# Nanobody swaps against a CH-like domain-containing protein

Target, a CH-like domain-containing protein: MSSFRQLNYQQCQTLDQWLLTYGVLLNHRTRHEFSDVLPVARLFNKVHPGRVDLNRYVARNSVALKASNWRIFNARVLKKMNMGLTPKDEDKLARAVEWVQDALLYRLMMTVEEIDDVGQDFSYENSAPKIKKRNQETLM

Starting binder, a nanobody (VHH): QLQLVESGGGLVQAGGSLRLSCTASGSILFQGWFRQGPGKEREFVAVINGDGSLTYYVDSVKGRFTISRDNAKNTLYLQMNSLKSEDTAVYYCAAVSPSEEGELYWGKGTRVTVSS

Modelled complex:
Amino acid sequence: MSSFRQLNYQQCQTLDQWLLTYGVLLNHRTRHEFSDVLPVARLFNKVHPGRVDLNRYVARNSVALKASNWRIFNARVLKKMNMGLTPKDEDKLARAVEWVQDALLYRLMMTVEEIDDVGQDFSYENSAPKIKKRNQETLM
Amino acid sequence: QLQLVESGGGLVQAGGSLRLSCTASGSILFQGWFRQGPGKEREFVAVINGDGSLTYYVDSVKGRFTISRDNAKNTLYLQMNSLKSEDTAVYYCAAVSPSEEGELYWGKGTRVTVSS
């Protein structure tokens, strides 16, 4: 059940601003760090205190081990929050696929923020073309 | 390299007001304020984007603090009204550069002390 969709420019801007409130900046270094689950699990626990048992996760270096961490996090945390991942999503996160990282974090933001996704003042449809994305373009 | 210079901190009585300023040496994508109280971790206060169209505040300061920018001076402001003793902290200006990689820059901080 992959319901992830690539964020538009306004959604990315809103996400970036929200992440900054937790001291998180998405750049090349942090996106690589976020391919392992532990930094993301820490963020989830800051947003929803007590939701995540951080002791369950050990930092990993390989894609296969990172994907295993994502599978555990999915089963114990994300599915309970109605944010379940497919195995393909787990693999993409472990490979630092940026639009999937953005989509997951945007859903986390939506659990605590009341944001109008049809975005009157913040809709990128009204202010700029869809010619630039944070990362790799994907057909969705 | 982006430089951020804060000013405007000081001693103020509870219920009083202060205005903090932060001048950036170059272009910014987002600019904001964090604070660190005694014995506490640094916490978010408020953020604004470059054109001022998006603002966000931590709940504890909503209605009392106002973030704004003067784009001509490339200066960020934090108007702090109805100050409380729990607002006592070192206030740090932070900014994100508009590069593709983005980098987070910090000022040296300005101290705000709210006395009863």
């Amino acid at each position: 059940m992959s319901s992830f969709r690539q964020l538009n420019y306004q959604q990315c801007q809103t996400l970036d601003q929200w992440l900054l409130t937790y001291g998180v900046l998405l750049n090349h270094r942090t996106r690589h760090e976020f391919s392992d689950v532990l930094p993301v699990a820490r963020l989830f626990n800051k947003v929803h205190p007590g939701r995540v048992d951080l002791n369950r996760y050990v930092a990993r270096n390989s894609v296969a081990l990172k994907a295993s961490n994502w599978r555990i996090f999915n089963a114990r945390v994300l599915k309970k929050m109605n944010m379940g991942l497919t195995p393909k999503d787990e693999d993409k996160l472990a490979r630092a696929v940026e639009w999937v990282q953005d989509a997951l974090l945007y859903r986390l933001m939506m659990t605590v923020e009341e944001i109008d996704d049809v975005g009157q003042d913040f809709s990128y449809e009204n202010s700029a073309p869809k010619i630039k994305k944070r990362n790799q373009e994907t057909l969705m | 390299q982006l430089q951020l210079v804060e000013s405007g901190g000081g001693l103020v009585q509870a219920g009083g007001s202060l205005r903090l300023s932060c001048t950036a040496s170059g272009s910014i994508l987002f600019q904001g304020w964090f604070r660190q109280g005694p014995g506490k971790e640094r916490e978010f206060v408020a953020v604004i984007n470059g054109d001022g169209s998006l603002t966000y505040y931590v709940d504890s300061v909503k209605g009392r603090f106002t973030i704004s920018r003067d784009n001509a001076k490339n200066t960020l402001y934090l108007q702090m009204n109805s100050l409380k003793s729990e607002d006592t902290a070192v206030y740090y200006c932070a900014a994100v550069s508009p590069s593709e990689e983005g980098e987070l820059y910090w000022g040296k901080g300005t101290r705000v002390t709210v006395s009863s």

The site on the target includes the helical residues Tyr9, Gln10, Cys12, Gln13, Thr14, Asp16, Gln17, Trp18, Leu20, Thr21 and His28, and the loop residues Leu25, Leu26, Asn27 and Glu113. Numbering runs sequentially along each chain and follows no antibody scheme.

All structures and binding outcomes here are computed rather than measured. The starting nanobody cannot be placed on the target with confidence.

## F30Y

The binder with F30Y is predicted to bind more avidly than the starting design. It takes up a defined pose, with Tyr30 lying against the target's Asp16, Gln17 and Leu20 and hydrogen bonding to Asp16. Tyrosine adds only a hydroxyl to phenylalanine, so that bond probably helps fix the ring in place. The swap is kept.

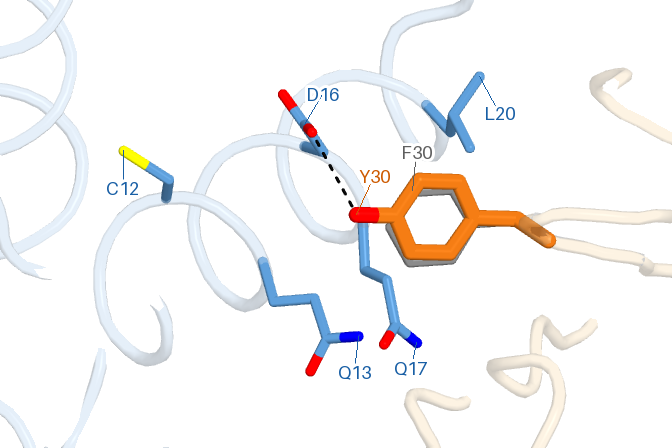
F30Y near target Asp16, Gln17 and Leu20, with the old side chain in gray overlaid on the new pose, the new one in orange and target residues in blue. Only one of the repeated predictions is pictured each time, with dashes for its possible hydrogen bonds; some don't hold up in repeat predictions, and the text doesn't count them.

## N49I and S53T

The predicted outcome of N49I with S53T is a large loss of binding relative to the best design so far. Binder Asn49 had grazed the target's Gln13 and Gln17, while Ser53 had no steady contact. The mutant has no reliable pose. Isoleucine may be a poor neighbour for two polar amides, but the swaps cannot be judged separately. Both are dropped.

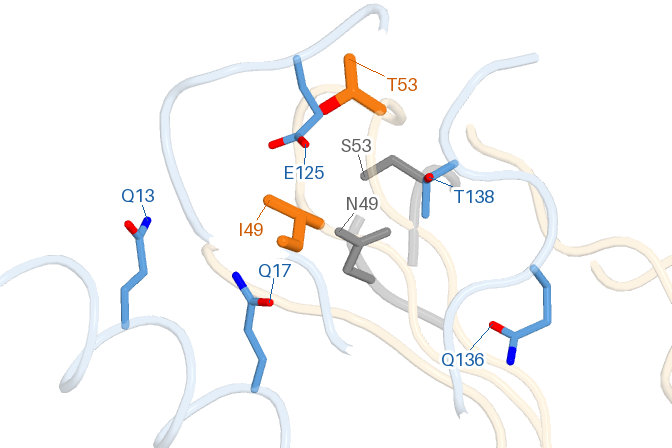
N49I and S53T, with target Gln13, Gln17, Glu125, Gln136 and Thr138.

## Y30I and S53D

Y30I with S53D versus the best design so far: the predicted advantage goes to the existing design, which stays. The mutant does not dock convincingly. Isoleucine lacks Tyr30's ring and its hydroxyl for target Asp16, a likely cost, though the new charge at the previously uninvolved binder position 53 may also matter.

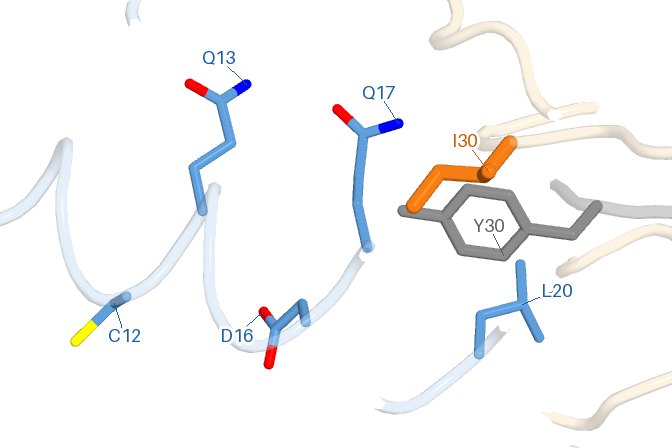
Y30I beside target Gln13, Asp16, Gln17 and Leu20.

## N49L and E101V

In the N49L and E101V mutant, the modelled interaction with the target is weakened. Binder Asn49 had brushed target Gln13 and Gln17, and binder Glu101 had just reached target Asn27. Now the pose is uncertain. Both swaps put hydrocarbon near amides that it cannot hydrogen bond to, which could explain the loss. Neither is kept.

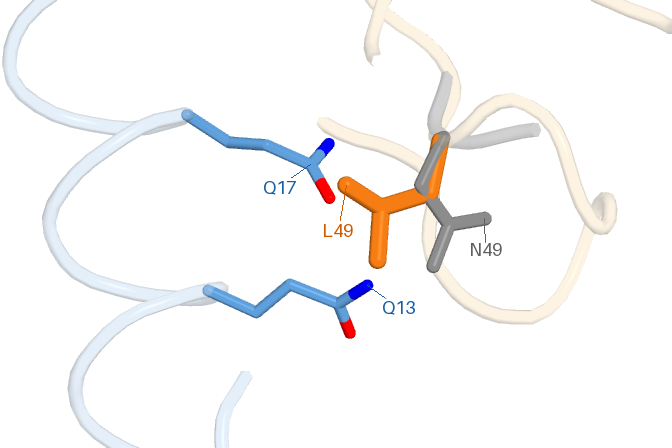
N49L overlaid on the earlier pose, near target Gln13 and Gln17.

## S53T and Y56G

The binder with S53T and Y56G is expected to bind less avidly than the best design so far. Its Tyr56 had rested on the target's Gln17, Trp18, Thr21 and Ile131, and the mutant finds no dependable pose. Since binder Ser53 had no lasting contact, removing the large ring is the likelier cause. The pair is discarded.

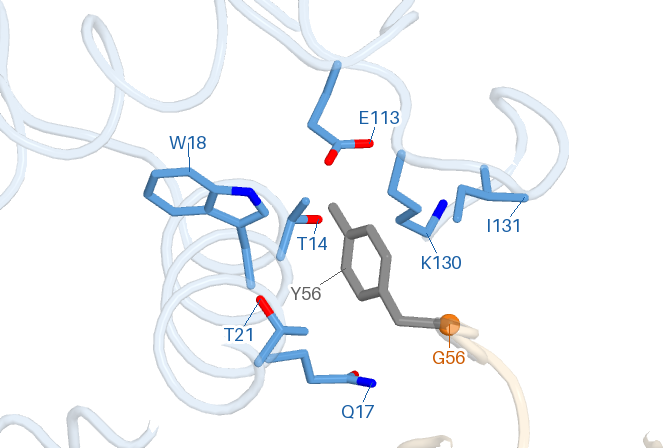
Y56G overlaid on the earlier pose, near target Gln17, Trp18, Thr21 and Ile131.

## Y30R and L54V

The computed outcome of Y30R with L54V is a loss of binding, and neither swap is retained. Binder Leu54 had packed against target Gln17 and Lys130, with a backbone hydrogen bond to Gln17. Arginine could in principle pair with target Asp16 in place of Tyr30, yet no credible pose emerges. Its flexible chain may be a poor substitute for a flat ring, although this mutant does not isolate it.

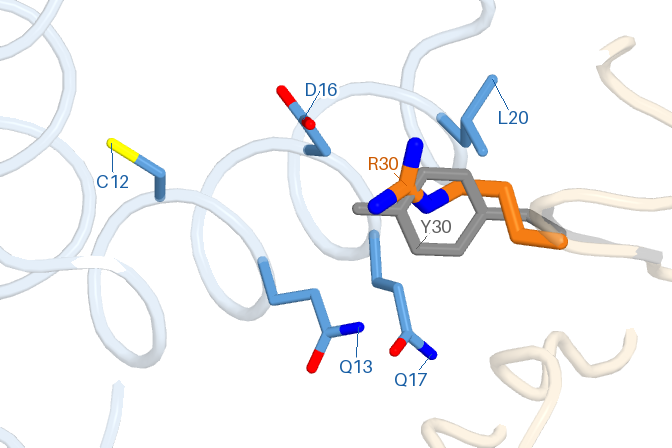
Y30R overlaid on the earlier pose, near target Asp16, Gln17 and Leu20.

## Y30L

Y30L versus the best design so far: predicted binding favors the existing design, so Tyr30 stays. This swap alone leaves the binder without a settled pose. Hydrophobic bulk apparently cannot replace a ring that both covers the target's helix and hydrogen bonds to its Asp16.

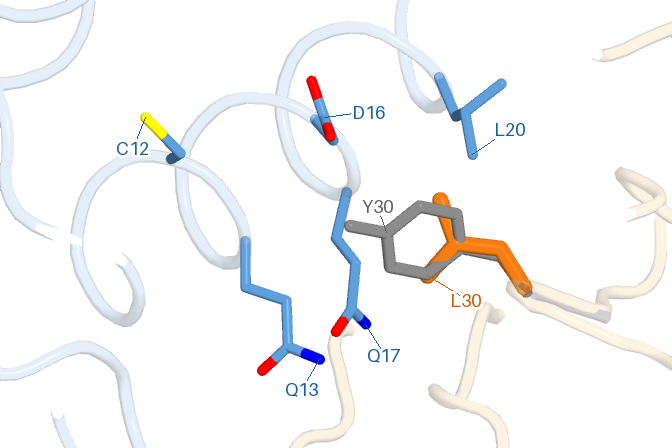
Y30L overlaid on the earlier pose, near target Asp16, Gln17 and Leu20.

## E101Q and G102M

In the E101Q and G102M mutant, the predicted interaction is greatly strengthened. Binder Gln101 only skims target Asn27, as glutamate did. Binder Gly102 had lightly touched target Leu25 and Asn27, whereas Met102, in a shifted pose, makes a backbone hydrogen bond to Asn27. Replacing glycine may steady the binder's loop, and losing the neighbouring charge may contribute. Both swaps are carried forward.

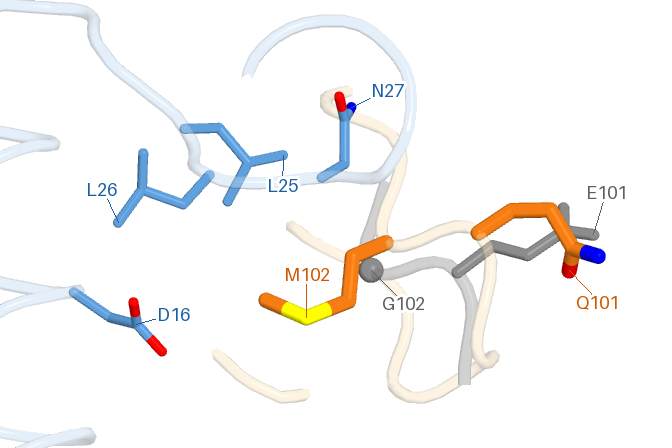
G102M and E101Q near target Asp16, Leu25, Leu26 and Asn27.

## L54D and E103Y

The binder with L54D and E103Y is predicted to bind far less avidly than the best design so far. Its Leu54 had sat against target Thr14 with a backbone hydrogen bond to Gln17, while its Glu103 had grazed target Leu25. The mutant cannot be placed reliably. Stripping water from a charged aspartate at a packing position could be costly, but the bulky tyrosine may share the blame. Both are dropped.

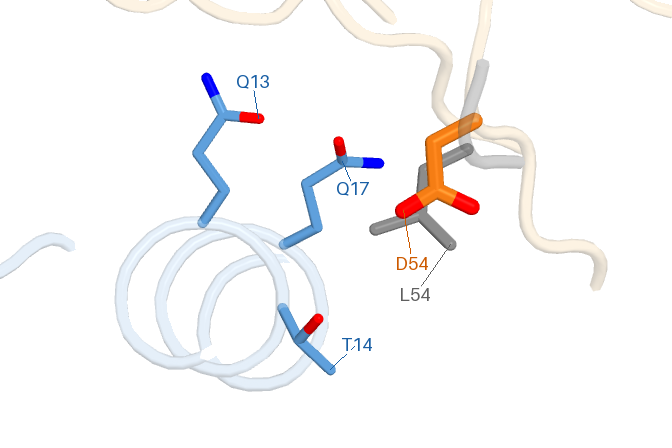
L54D overlaid on the earlier pose, near target Gln13, Thr14 and Gln17.

## I48T and E103D

The predicted outcome of I48T with E103D is a gain in binding, and both swaps are kept. Binder Thr48 makes the same glancing contact with target Gln17 that isoleucine did, and the shorter Asp103 loses a faint contact with target Leu25. The pose moves, but these contacts do not explain the gain.

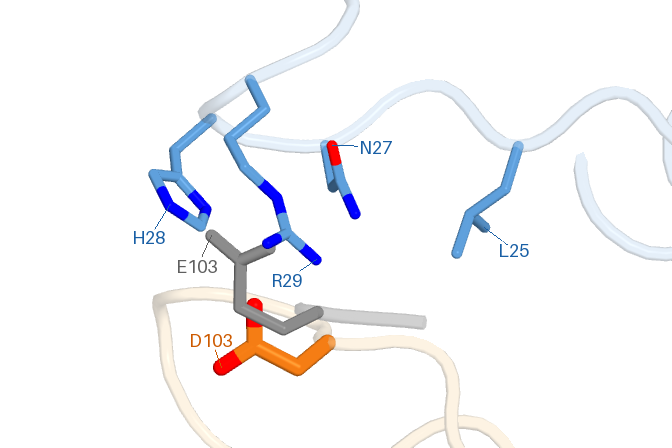
E103D with target Leu25, Asn27, His28 and Arg29.

## M102G

M102G versus the best design so far: a large predicted advantage to the existing design. Binder Met102 by now only brushes the target's Asp16, Leu25, Leu26 and Asn27, and glycine reaches just Leu25 and Asn27. The pose changes, bringing binder Val96 against target Leu20 without making up the loss. Met102 matters more than its light contacts suggest, perhaps by limiting loop flexibility, and it stays.

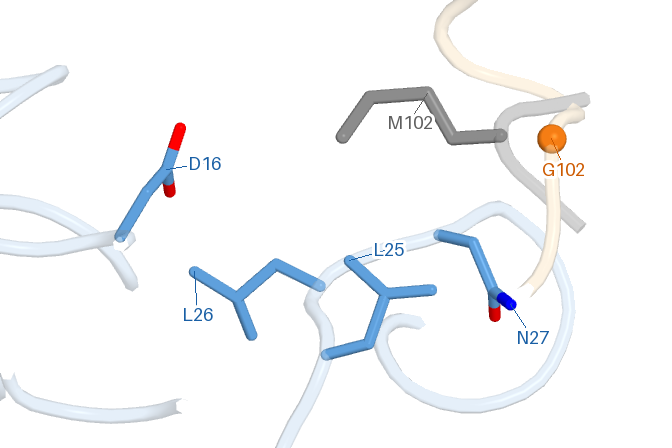
M102G near target Asp16, Leu25, Leu26 and Asn27.

## Y30F and D103E

In the Y30F and D103E mutant, the modelled interaction is greatly weakened. Binder Phe30 still covers target Gln13, Asp16, Gln17 and Leu20, but the hydrogen bond to Asp16 is gone. Neither acid at binder position 103 has a steady contact, which points to the missing hydroxyl as the likelier cause. A new backbone hydrogen bond between binder Val47 and target Gln17 does not compensate. Neither swap is kept.

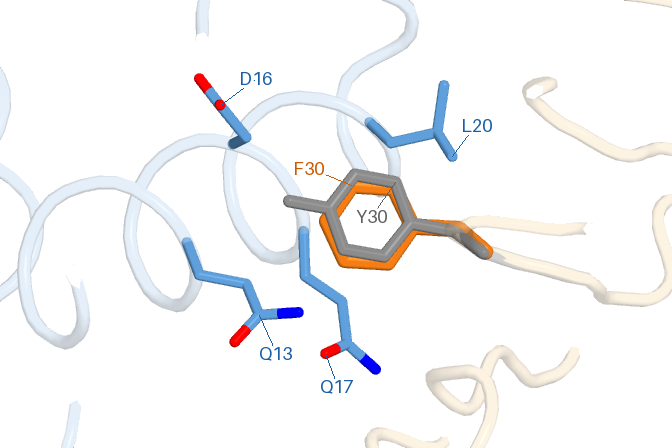
Y30F near target Gln13, Asp16, Gln17 and Leu20, with the old binder overlaid on the new pose.

## L54P

The binder with L54P is expected to bind far less avidly than the best design so far. Its Leu54 had packed against target Thr14 and Gln17 and made a backbone hydrogen bond to Gln17, which proline scarcely reaches. As the pose shifts, binder Val96 meets target Leu20 and binder Tyr56 leaves target Thr21. Proline's constrained ring probably distorts the local backbone, and the swap is dropped.

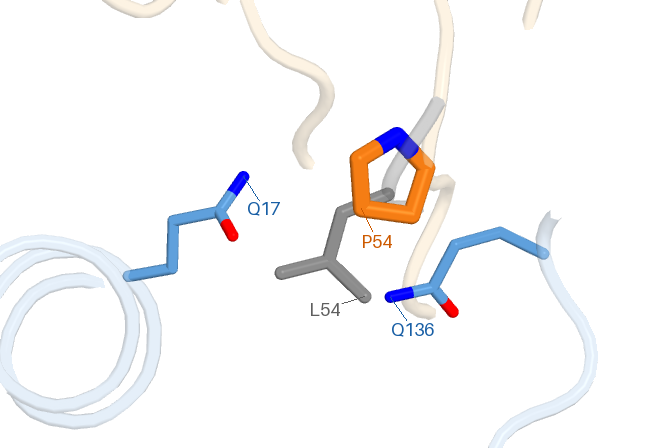
L54P near target Gln17 and Gln136, with the old binder overlaid on the new pose.

## Y30F and Y56I

The computed outcome of Y30F with Y56I is a large loss of binding. In an altered pose, binder Phe30 gives up the hydrogen bond to target Asp16 and the packing against Gln13. Binder Ile56 still meets target Gln17 and Thr21 but no longer Trp18. Either swap could account for the loss, and both are discarded.

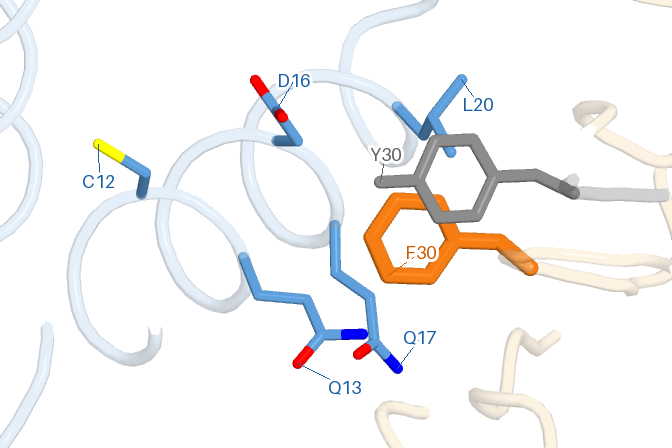
Y30F beside target Gln13, Asp16, Gln17 and Leu20.

## L54V and Y56F

L54V with Y56F versus the best design so far: the predicted advantage goes to the mutant, and both swaps are carried forward. The pose adjusts, with binder Val54 still against target Thr14 and Gln17 but without the backbone hydrogen bond. Binder Phe56 covers target Gln17, Trp18 and Thr21, as tyrosine did. The smaller side chains may seat more snugly, though the contacts give no clear reason.

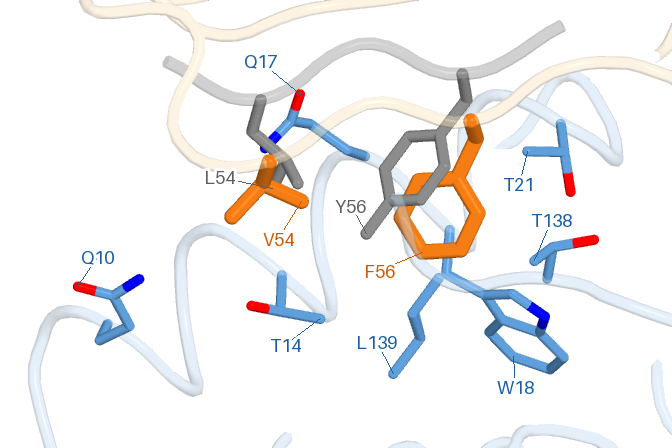
Y56F and L54V near target Thr14, Gln17, Trp18 and Thr21.

## Y30F and T55V

In the Y30F and T55V mutant, the predicted interaction is greatly weakened. Binder Phe30 loses the hydrogen bond to target Asp16 and the packing against Leu20. Binder Val55 gains only a slight touch on target Gln17, where threonine had no steady contact. The pose also moves, breaking a hydrogen bond between binder Asn49 and target Gln13. This again fits an anchoring role for the hydroxyl, though T55V may contribute. Both are dropped.

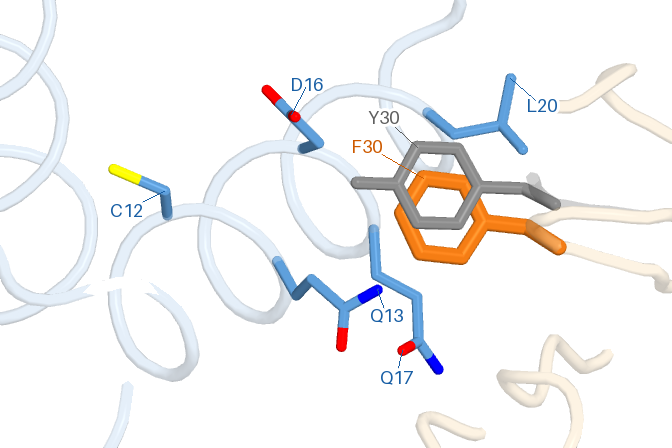
Y30F with target Cys12, Gln13, Asp16, Gln17 and Leu20.

## F56Y

The binder with F56Y is predicted to bind less avidly than the best design so far, so Phe56 stays. In a shifted pose, tyrosine keeps the contacts with target Gln17, Trp18 and Thr21 and even adds Ile131, so lost packing is not the explanation. Its hydroxyl makes no hydrogen bond to the target and may be costly to bury.

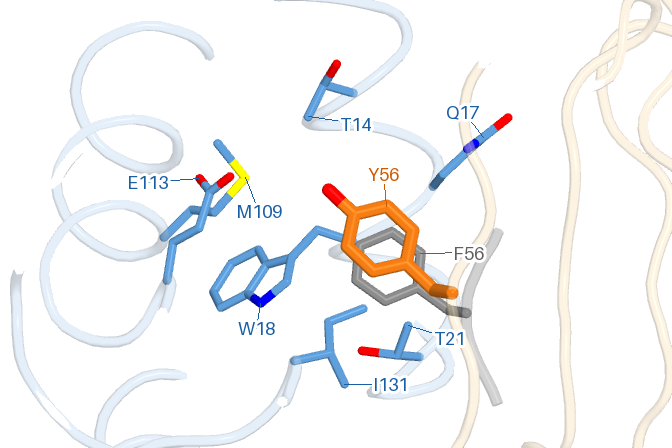
F56Y near target Gln17, Trp18, Thr21 and Ile131.

## The resulting design

The best design overall carries F30Y, I48T, L54V, Y56F, E101Q, G102M and E103D. Its modelled interface is confident, and it is predicted to bind far better than the start.

Final sequence: QLQLVESGGGLVQAGGSLRLSCTASGSILYQGWFRQGPGKEREFVAVTNGDGSVTFYVDSVKGRFTISRDNAKNTLYLQMNSLKSEDTAVYYCAAVSPSEQMDLYWGKGTRVTVSS

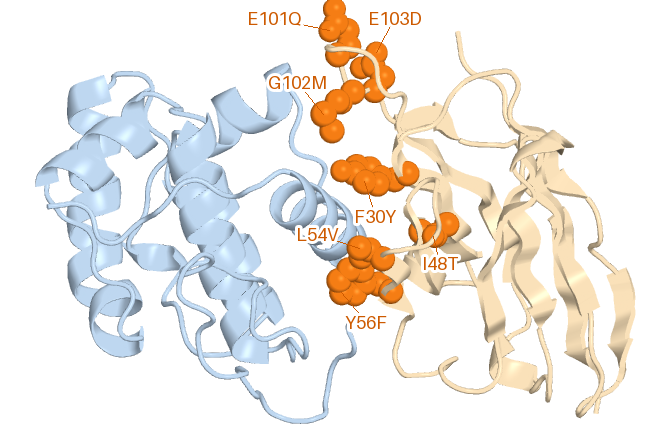
The whole final complex, with the target in pale blue, the binder in pale orange and side chains that differ from the start as orange spheres.

## What this target wants from a binder

The predictions favor two different aromatic side chains around target Gln17. Binder position 30 wants tyrosine, whose ring covers target Gln13, Asp16, Gln17 and Leu20 and whose hydroxyl finds a partner in Asp16. Binder position 56, against target Gln17, Trp18 and Thr21, does best with phenylalanine.

Around these, the favored binder has a polar Asn49 hydrogen bonding to target Gln13 and Gln17, and valine or leucine at position 54 against target Thr14 and Gln17. Methionine is preferred to glycine at binder position 102, which makes a backbone hydrogen bond to target Asn27. Binder Phe44, Val47 and Val96 add packing against target Thr21, Gln17 and Leu25 respectively.

The predictions argue against replacing the binder's Tyr30, even with phenylalanine, and against proline at 54 or glycine at 102. On the weaker evidence of paired swaps, they also disfavor hydrophobic residues at 49, aspartate at 54 and losing the ring at 56.